# Designing a minibinder against a PqqD family protein

The target is a PqqD family protein from the Terrabacteria group.

Target sequence: MVSMRVSLPADVLVRRLKTESVLLSLRSEQYFGLDAVGTRMWEVLTTSESVEAACTLLLGEYDVEAAVLRQDALNLIAELVRHGLLETSDE

Starting binder, 90 residues: NNENDRFFQFALLTIEAAEQVAEDKEEAKKLVEKQEEILRIAKEYGAAEEKEILQEKFDDAMEILLSLLKGFKPSDVDDPFLKWLIERLN

Modelled complex:
Amino acid sequence: MVSMRVSLPADVLVRRLKTESVLLSLRSEQYFGLDAVGTRMWEVLTTSESVEAACTLLLGEYDVEAAVLRQDALNLIAELVRHGLLETSDE
Amino acid sequence: NNENDRFFQFALLTIEAAEQVAEDKEEAKKLVEKQEEILRIAKEYGAAEEKEILQEKFDDAMEILLSLLKGFKPSDVDDPFLKWLIERLN
């Protein structure tokens, strides 16, 4: 896995519901809903030093194969980046 | 005019649609009150520059929208985001 870091752009607002989240881009005015799993993945991704570190932590929380989790995380990242709701950078 | 006020326009249109199907005067009055509240929040949002204040006003408007949608079914709306949101409330 490439040592990649994700962060929340400065122009994104987040509202936590009970277990879900709503993201709003101030620039694109796009809204995006995250279910409970997506919310937890997003939280861990944005507070970890790398995507690899985030996946390691998430594997302790979910009973799933490492390759499946890693792909799910990358898919979520790609979707949110496409909507302007996440940014990526190299370590 | 605020480029970031699309969310508030969306909330107002949702309230307007609910007003058109309101079954009695008391329900309609409550919806008008929610509309007035969203308009006040939108004005404050449009005047703010700090992210913390923008976040606060977004949260306030979201609370009103969620309160409105609690009685809705996914089939009552066409918008995919609203359908998703309604499913989470029920």

The structures and the judgments of binding below are all computed; none has been tested by experiment.

## 1. E63Q

The E63Q variant probably bound much more strongly than the starting design. Position 63 is on the binder's third helix, where E63 formed a salt bridge with target R15. Q63 kept contact with R15 but, being uncharged, gave up the salt bridge. The whole pose also shifted: binder F8 reached target L76, F10 reached F32, and the backbone of A11 hydrogen-bonded to that of G33. Those new contacts may account for the gain better than the swap at R15 does. E63Q was carried forward as the working design.

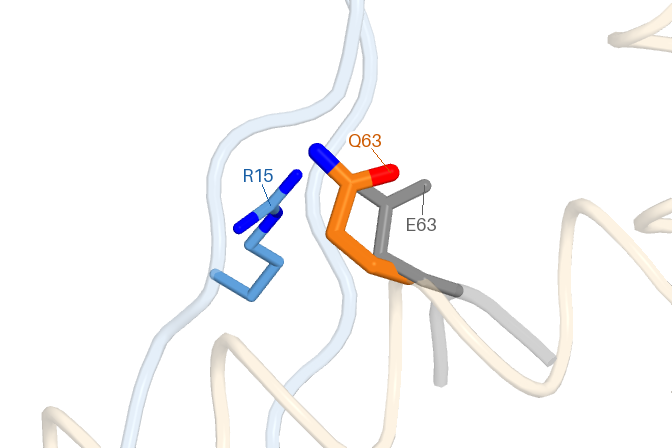
Close-up of E63Q beside target R15, with the old side chain in gray, the new one in orange and the target in blue. Only one of the repeated predictions is pictured each time, with dashes for its possible hydrogen bonds; a bond that most other predictions lack is treated as absent in the text.

## 2. L54Q

For the L54Q variant, the predicted binding affinity fell sharply. L54 lies on the binder's third helix, where its greasy side chain rested against target L13. The model found no dependable placement for the Q54 candidate, so its contacts cannot be read. A likely reason is that a polar amide is a poor partner for leucine. The working design stayed as it was.

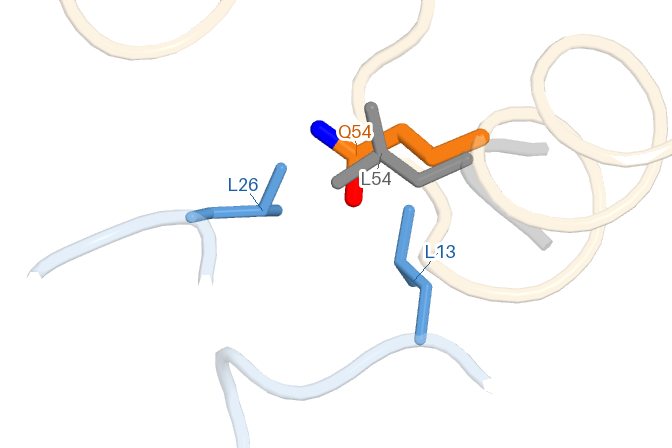
Close-up of L54Q, with target residues L13 and L26.

## 3. Q55E

The Q55E form of the binder was predicted to grip the target far less tightly. One position further along the third helix, the Q55 side chain hydrogen-bonded to the backbone of target V14. With E55 the model again settled on no trustworthy pose. The mutation replaces a neutral amide with a negatively charged acid of similar size, so the added charge is the probable culprit. Q55 was kept.

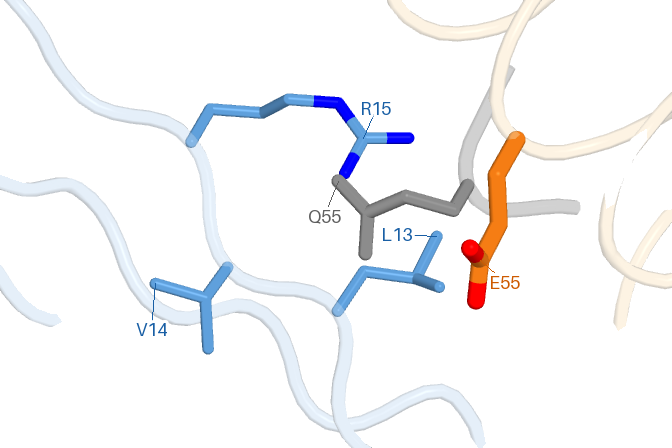
Close-up of Q55E, with target residues L13, V14 and R15.

## 4. D5V

The D5V variant probably bound much less strongly. D5 sits in the loop near the binder's N-terminus and came only loosely near target V37; V5 ended up just as loosely near E29. The larger change was in the pose. Binder R6 moved onto target E29, F7 onto Y31 and Y45 onto L26, while F8 lost L76, F10 lost F32, and the A11–G33 backbone hydrogen bond disappeared. The drop may reflect that shift, since residue 5 itself touched little. D5 remained in the working design.

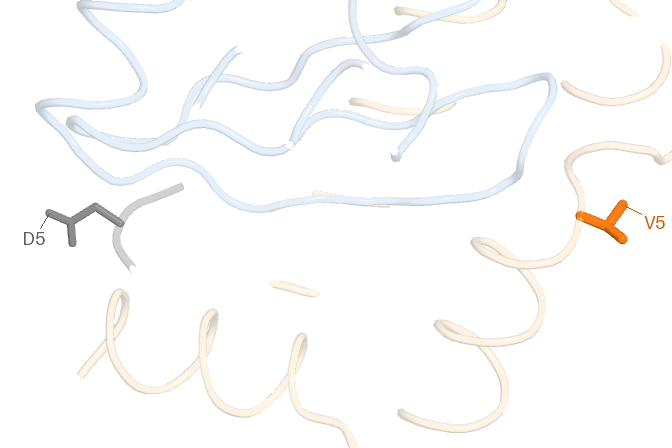
Close-up of D5V, with the old binder laid onto the new pose.

## 5. A11P

For the A11P variant, the predicted binding affinity improved greatly. A11 is in a binder loop, and its backbone hydrogen-bonded to that of target G33. Proline lacks the backbone N–H of other residues, and P11 made only slight contact with Y31. The pose shifted again: F7 now packed against target F32, L80 and H83, while F8 left L76, L12 left F32, and L13 lost a backbone hydrogen bond with Y31. Proline's rigidity may have favored a loop shape that seats F7 better. A11P joined E63Q in the working design.

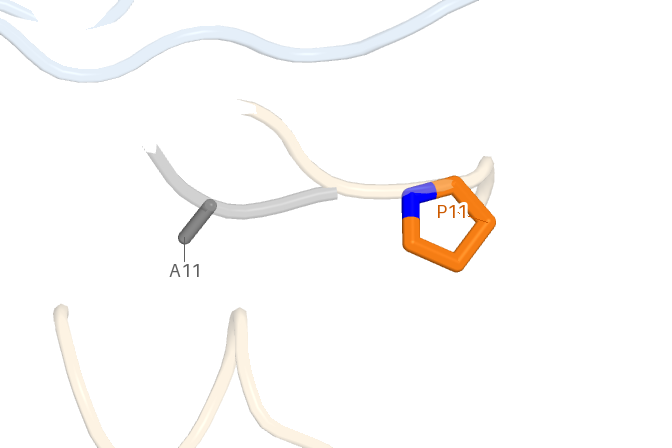
Close-up of A11P, with the old binder laid onto the new pose.

## 6. F7V/Q63E

The F7V/Q63E form of the binder was predicted to grip the target more tightly. F7, on the binder's first strand, had packed against target F32, E79, L80, H83 and L85. The smaller V7 kept E79 and L80, added L34 and lost the rest. At position 63, the return to glutamate changed little, with only a light touch on R15 before and after. The contacts do not explain the gain, and the two mutations were not separated. Both were carried forward, so position 63 was again the original glutamate.

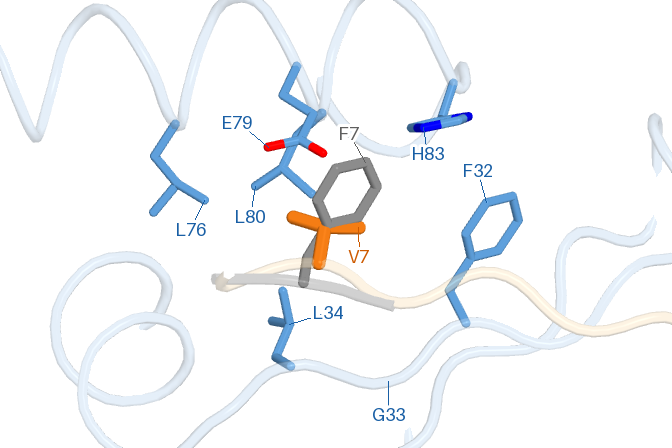
Close-up of F7V, with target residues F32, G33, L34, L76, E79, L80 and H83.

## 7. F58M

The F58M variant probably bound about as strongly as the working design. F58, on the third helix, covered target L13, V14, R15, L24 and Y31. M58 held on to L13, V14 and L24, gained V22, and gave up R15 and Y31. Contacts were traded rather than abandoned, though this alone does not show that the site needs a greasy side chain. F58 stayed.

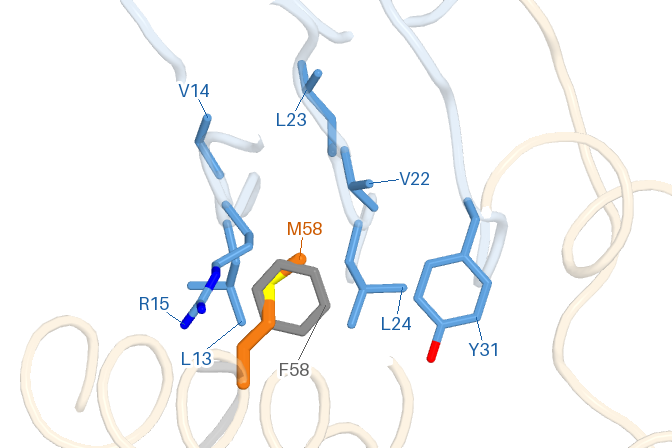
Close-up of F58M, with target residues L13, V14, R15, V22, L23, L24 and Y31.

## 8. L12R/D59E

For the L12R/D59E variant, the predicted binding affinity held roughly steady. L12, in a binder loop, had packed against target E29 and Y31. R12 stayed on Y31 and formed a salt bridge with E29, as their opposite charges allow. On the third helix, E59 kept both of D59's links to target R15: a hydrogen bond from the binder's backbone and a salt bridge from the side chain. Q55 lost its packing on L13. Neither mutation was adopted.

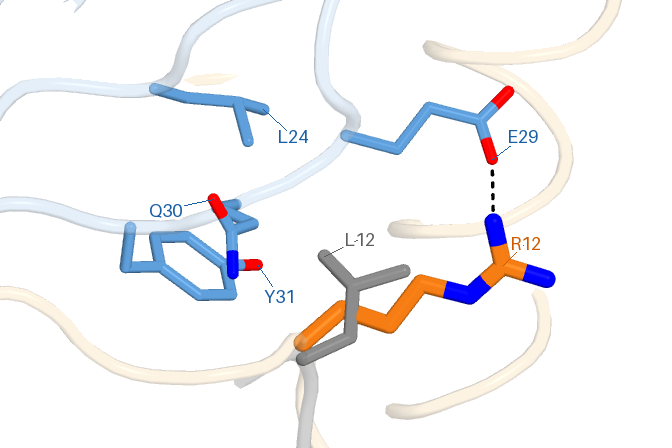
Close-up of L12R, with target residues L24, E29, Q30 and Y31.

## 9. L12P/D59E

The L12P/D59E form of the binder was predicted to grip the target about as tightly. P12 only brushed target E29, Q30 and Y31, a weaker set of contacts than L12 made. E59 again preserved the backbone hydrogen bond and the salt bridge to R15. Elsewhere, binder F8 came off G33, and Q9 lost its packing and hydrogen bond with Q30. The contacts do not show why these losses cost so little. The working design was unchanged.

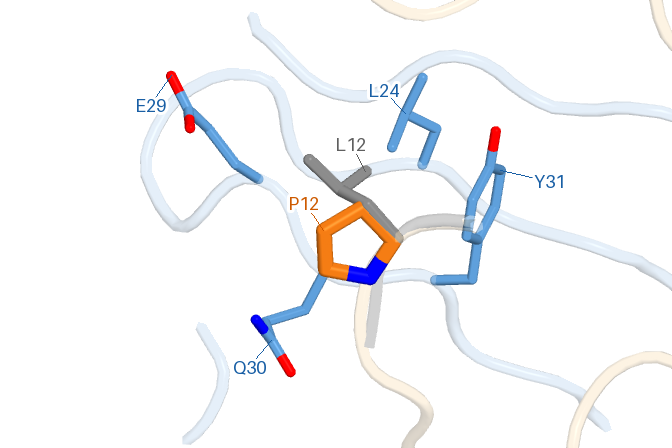
Close-up of L12P, with target residues L24, E29, Q30 and Y31.

## 10. K51R/R88F

The K51R/R88F variant probably bound about as strongly. K51, on the third helix, used its side chain to hydrogen-bond to the backbone of target A10 and V12, and it packed on L13. R51 made the same hydrogen bonds but packed on A10 instead; both side chains are long and positively charged. On the fourth helix, F88 stayed against target E20, as R88 had, though without a charge to pair with it. F8 lost G33. Neither mutation was kept.

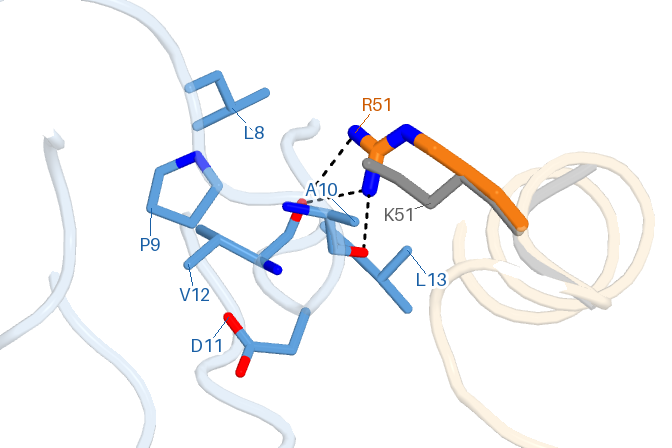
Close-up of K51R in the K51R/R88F candidate, with target residues L8, P9, A10, D11, V12 and L13.

## 11. V7L/A48L

For the V7L/A48L variant, there was no clear change in predicted binding affinity. L7 kept V7's contacts with target L34, E79 and L80 and added F32, H83 and L85. In a binder loop, L48 packed on A10, which A48 had only grazed, and F10 gained F32. Larger greasy side chains brought more contact but no predicted benefit, so V7 and A48 stayed.

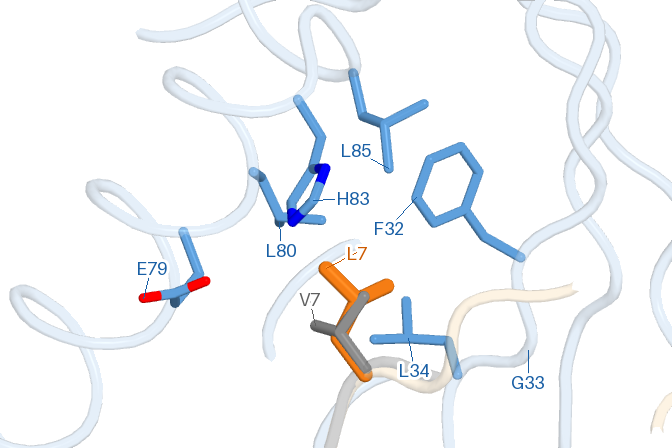
Close-up of V7L, with target residues F32, G33, L34, E79, L80, H83 and L85.

## 12. K51L

The K51L form of the binder was predicted to grip the target about as tightly. Leucine cannot hydrogen-bond through its side chain, so the links to the backbone of target A10 and V12 were gone, along with the packing on L13. L51 rested on A10 instead. The lysine's hydrogen bonds therefore seem to contribute little to the prediction. K51 was retained.

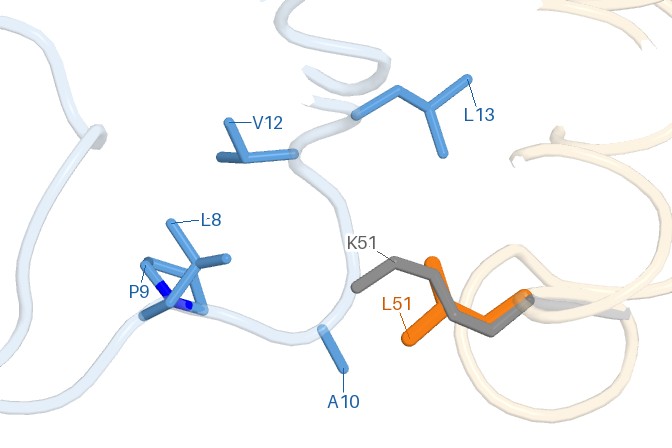
Close-up of K51L, with target residues L8, P9, A10, V12 and L13.

## 13. F81M

The F81M variant probably bound about as strongly. F81, on the fourth helix, packed against target V22 and Y31; M81 kept only Y31. Nearby, F10 gained F32, and W84 exchanged L17 for L34. These small gains may have offset the loss at V22. F81 stayed.

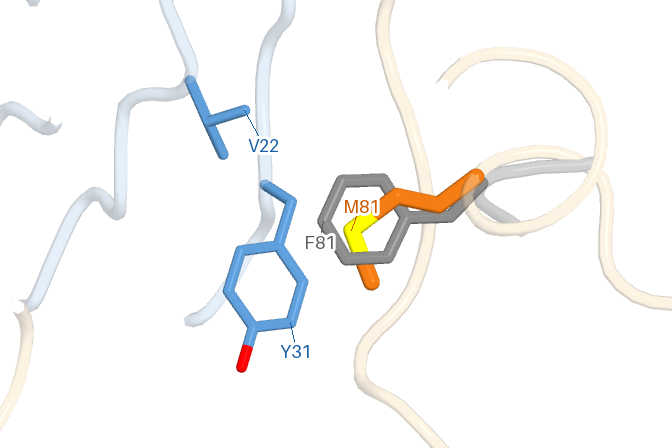
Close-up of F81M, with target residues V22 and Y31.

## 14. R6H/L66I

For the R6H/L66I variant, the predicted binding affinity was about level. R6, in the N-terminal loop, paired with target D35 through a salt bridge and a backbone-to-backbone hydrogen bond, and packed on V37 and G38. H6 kept the backbone bond and the packing, with a hydrogen bond to D35 replacing the salt bridge. On the third helix, I66 covered L17 just as L66 had. W84 moved from L17 to L34, and D5 came close to E79, which has the same charge. The working design stood.

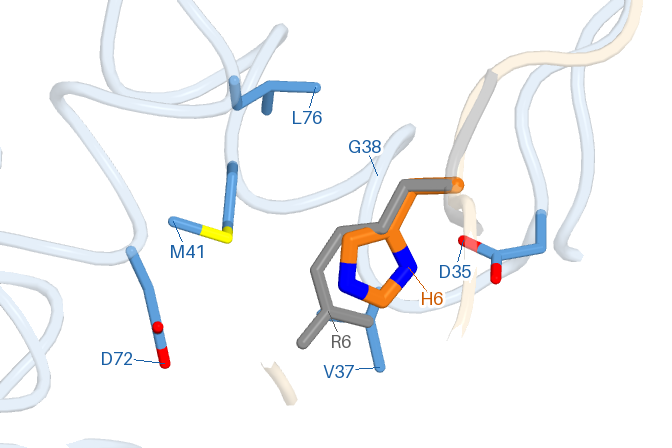
Close-up of R6H, with target residues D35, V37, G38, M41, D72 and L76.

## 15. K51R

The K51R form of the binder, now without a second mutation, was predicted to grip the target about as tightly. R51 again hydrogen-bonded to the backbone of target A10 and V12, and again packed on A10 rather than L13. Keeping the positive charge preserved the hydrogen bonds without improving the prediction. K51 remained.

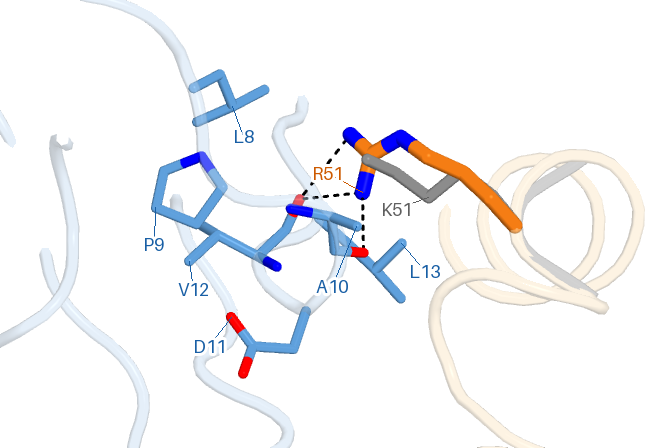
Close-up of K51R as a single mutation, with target residues L8, P9, A10, D11, V12 and L13.

## 16. F58S

The F58S variant probably bound about as strongly. The small, polar S58 barely met target L13 and L24, where F58 had covered five residues. Binder Q35 also lost its packing and hydrogen bond with Y31, and M62 lost V22, while L12 gained Q30. So much lost contact would suggest weaker binding, and the contacts do not explain why none was predicted. F58 was kept.

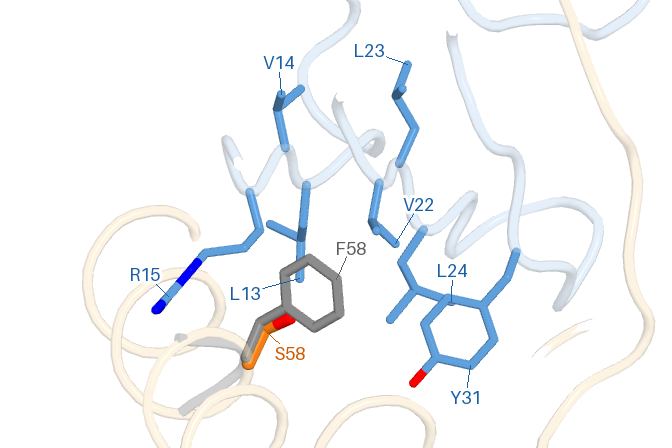
Close-up of F58S, with target residues L13, V14, R15, V22, L23, L24 and Y31.

## 17. F81Y

For the F81Y variant, the predicted binding affinity again held about steady. Y81 packed on target V22 and Y31 exactly as F81 had. Tyrosine keeps the aromatic ring and adds a hydroxyl, which made no recorded contact. F81 stayed.

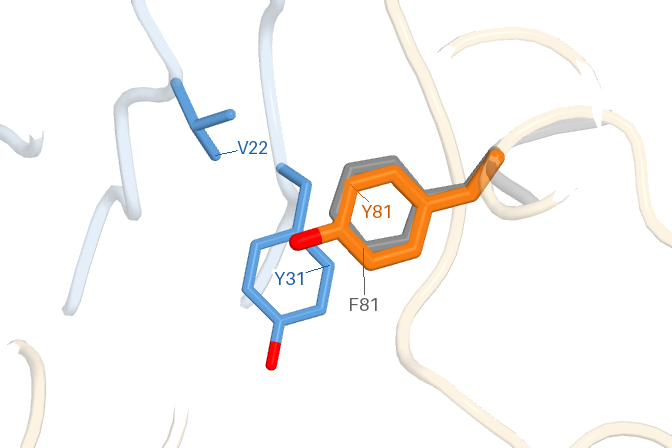
Close-up of F81Y, with target residues V22 and Y31.

## The final design

The best design was the one reached with F7V/Q63E. It differs from the start by F7V and A11P, and its predicted binding is much stronger.

Final binder sequence: NNENDRVFQFPLLTIEAAEQVAEDKEEAKKLVEKQEEILRIAKEYGAAEEKEILQEKFDDAMEILLSLLKGFKPSDVDDPFLKWLIERLN

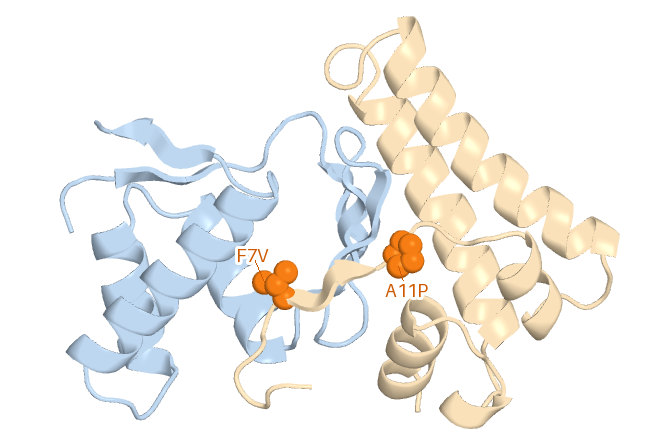
The whole final complex, with the target in pale blue, the binder in pale orange and the side chains that differ from the start as orange spheres.

## What this target wants from a binder

The predictions favor a third helix that sets a greasy side chain at 54 against target L13 and a neutral glutamine at 55 to hydrogen-bond with the backbone of V14. Avoid L54Q and Q55E. At 59, aspartate or glutamate can pair with R15, though glutamate was tried only alongside changes at 12.

Near the N-terminus, keep D5, since D5V was predicted to do serious harm, and favor proline at 11. A modest greasy residue suits position 7. Valine arrived together with Q63E, so its own share is unknown, and leucine, tested with A48L, added contacts but no predicted gain. Position 63 remains unsettled: glutamine helped early, yet glutamate returned in a better pair.

Other positions look tolerant. Lysine, arginine and leucine were all predicted to serve at 51, as were phenylalanine, methionine and serine at 58, and phenylalanine, methionine and tyrosine at 81. Changes at 6, 12, 48, 66 and 88 also made little difference, but only in pairs. More contact did not reliably mean better predicted binding, so a new design should be judged on its whole pose, not on one added contact.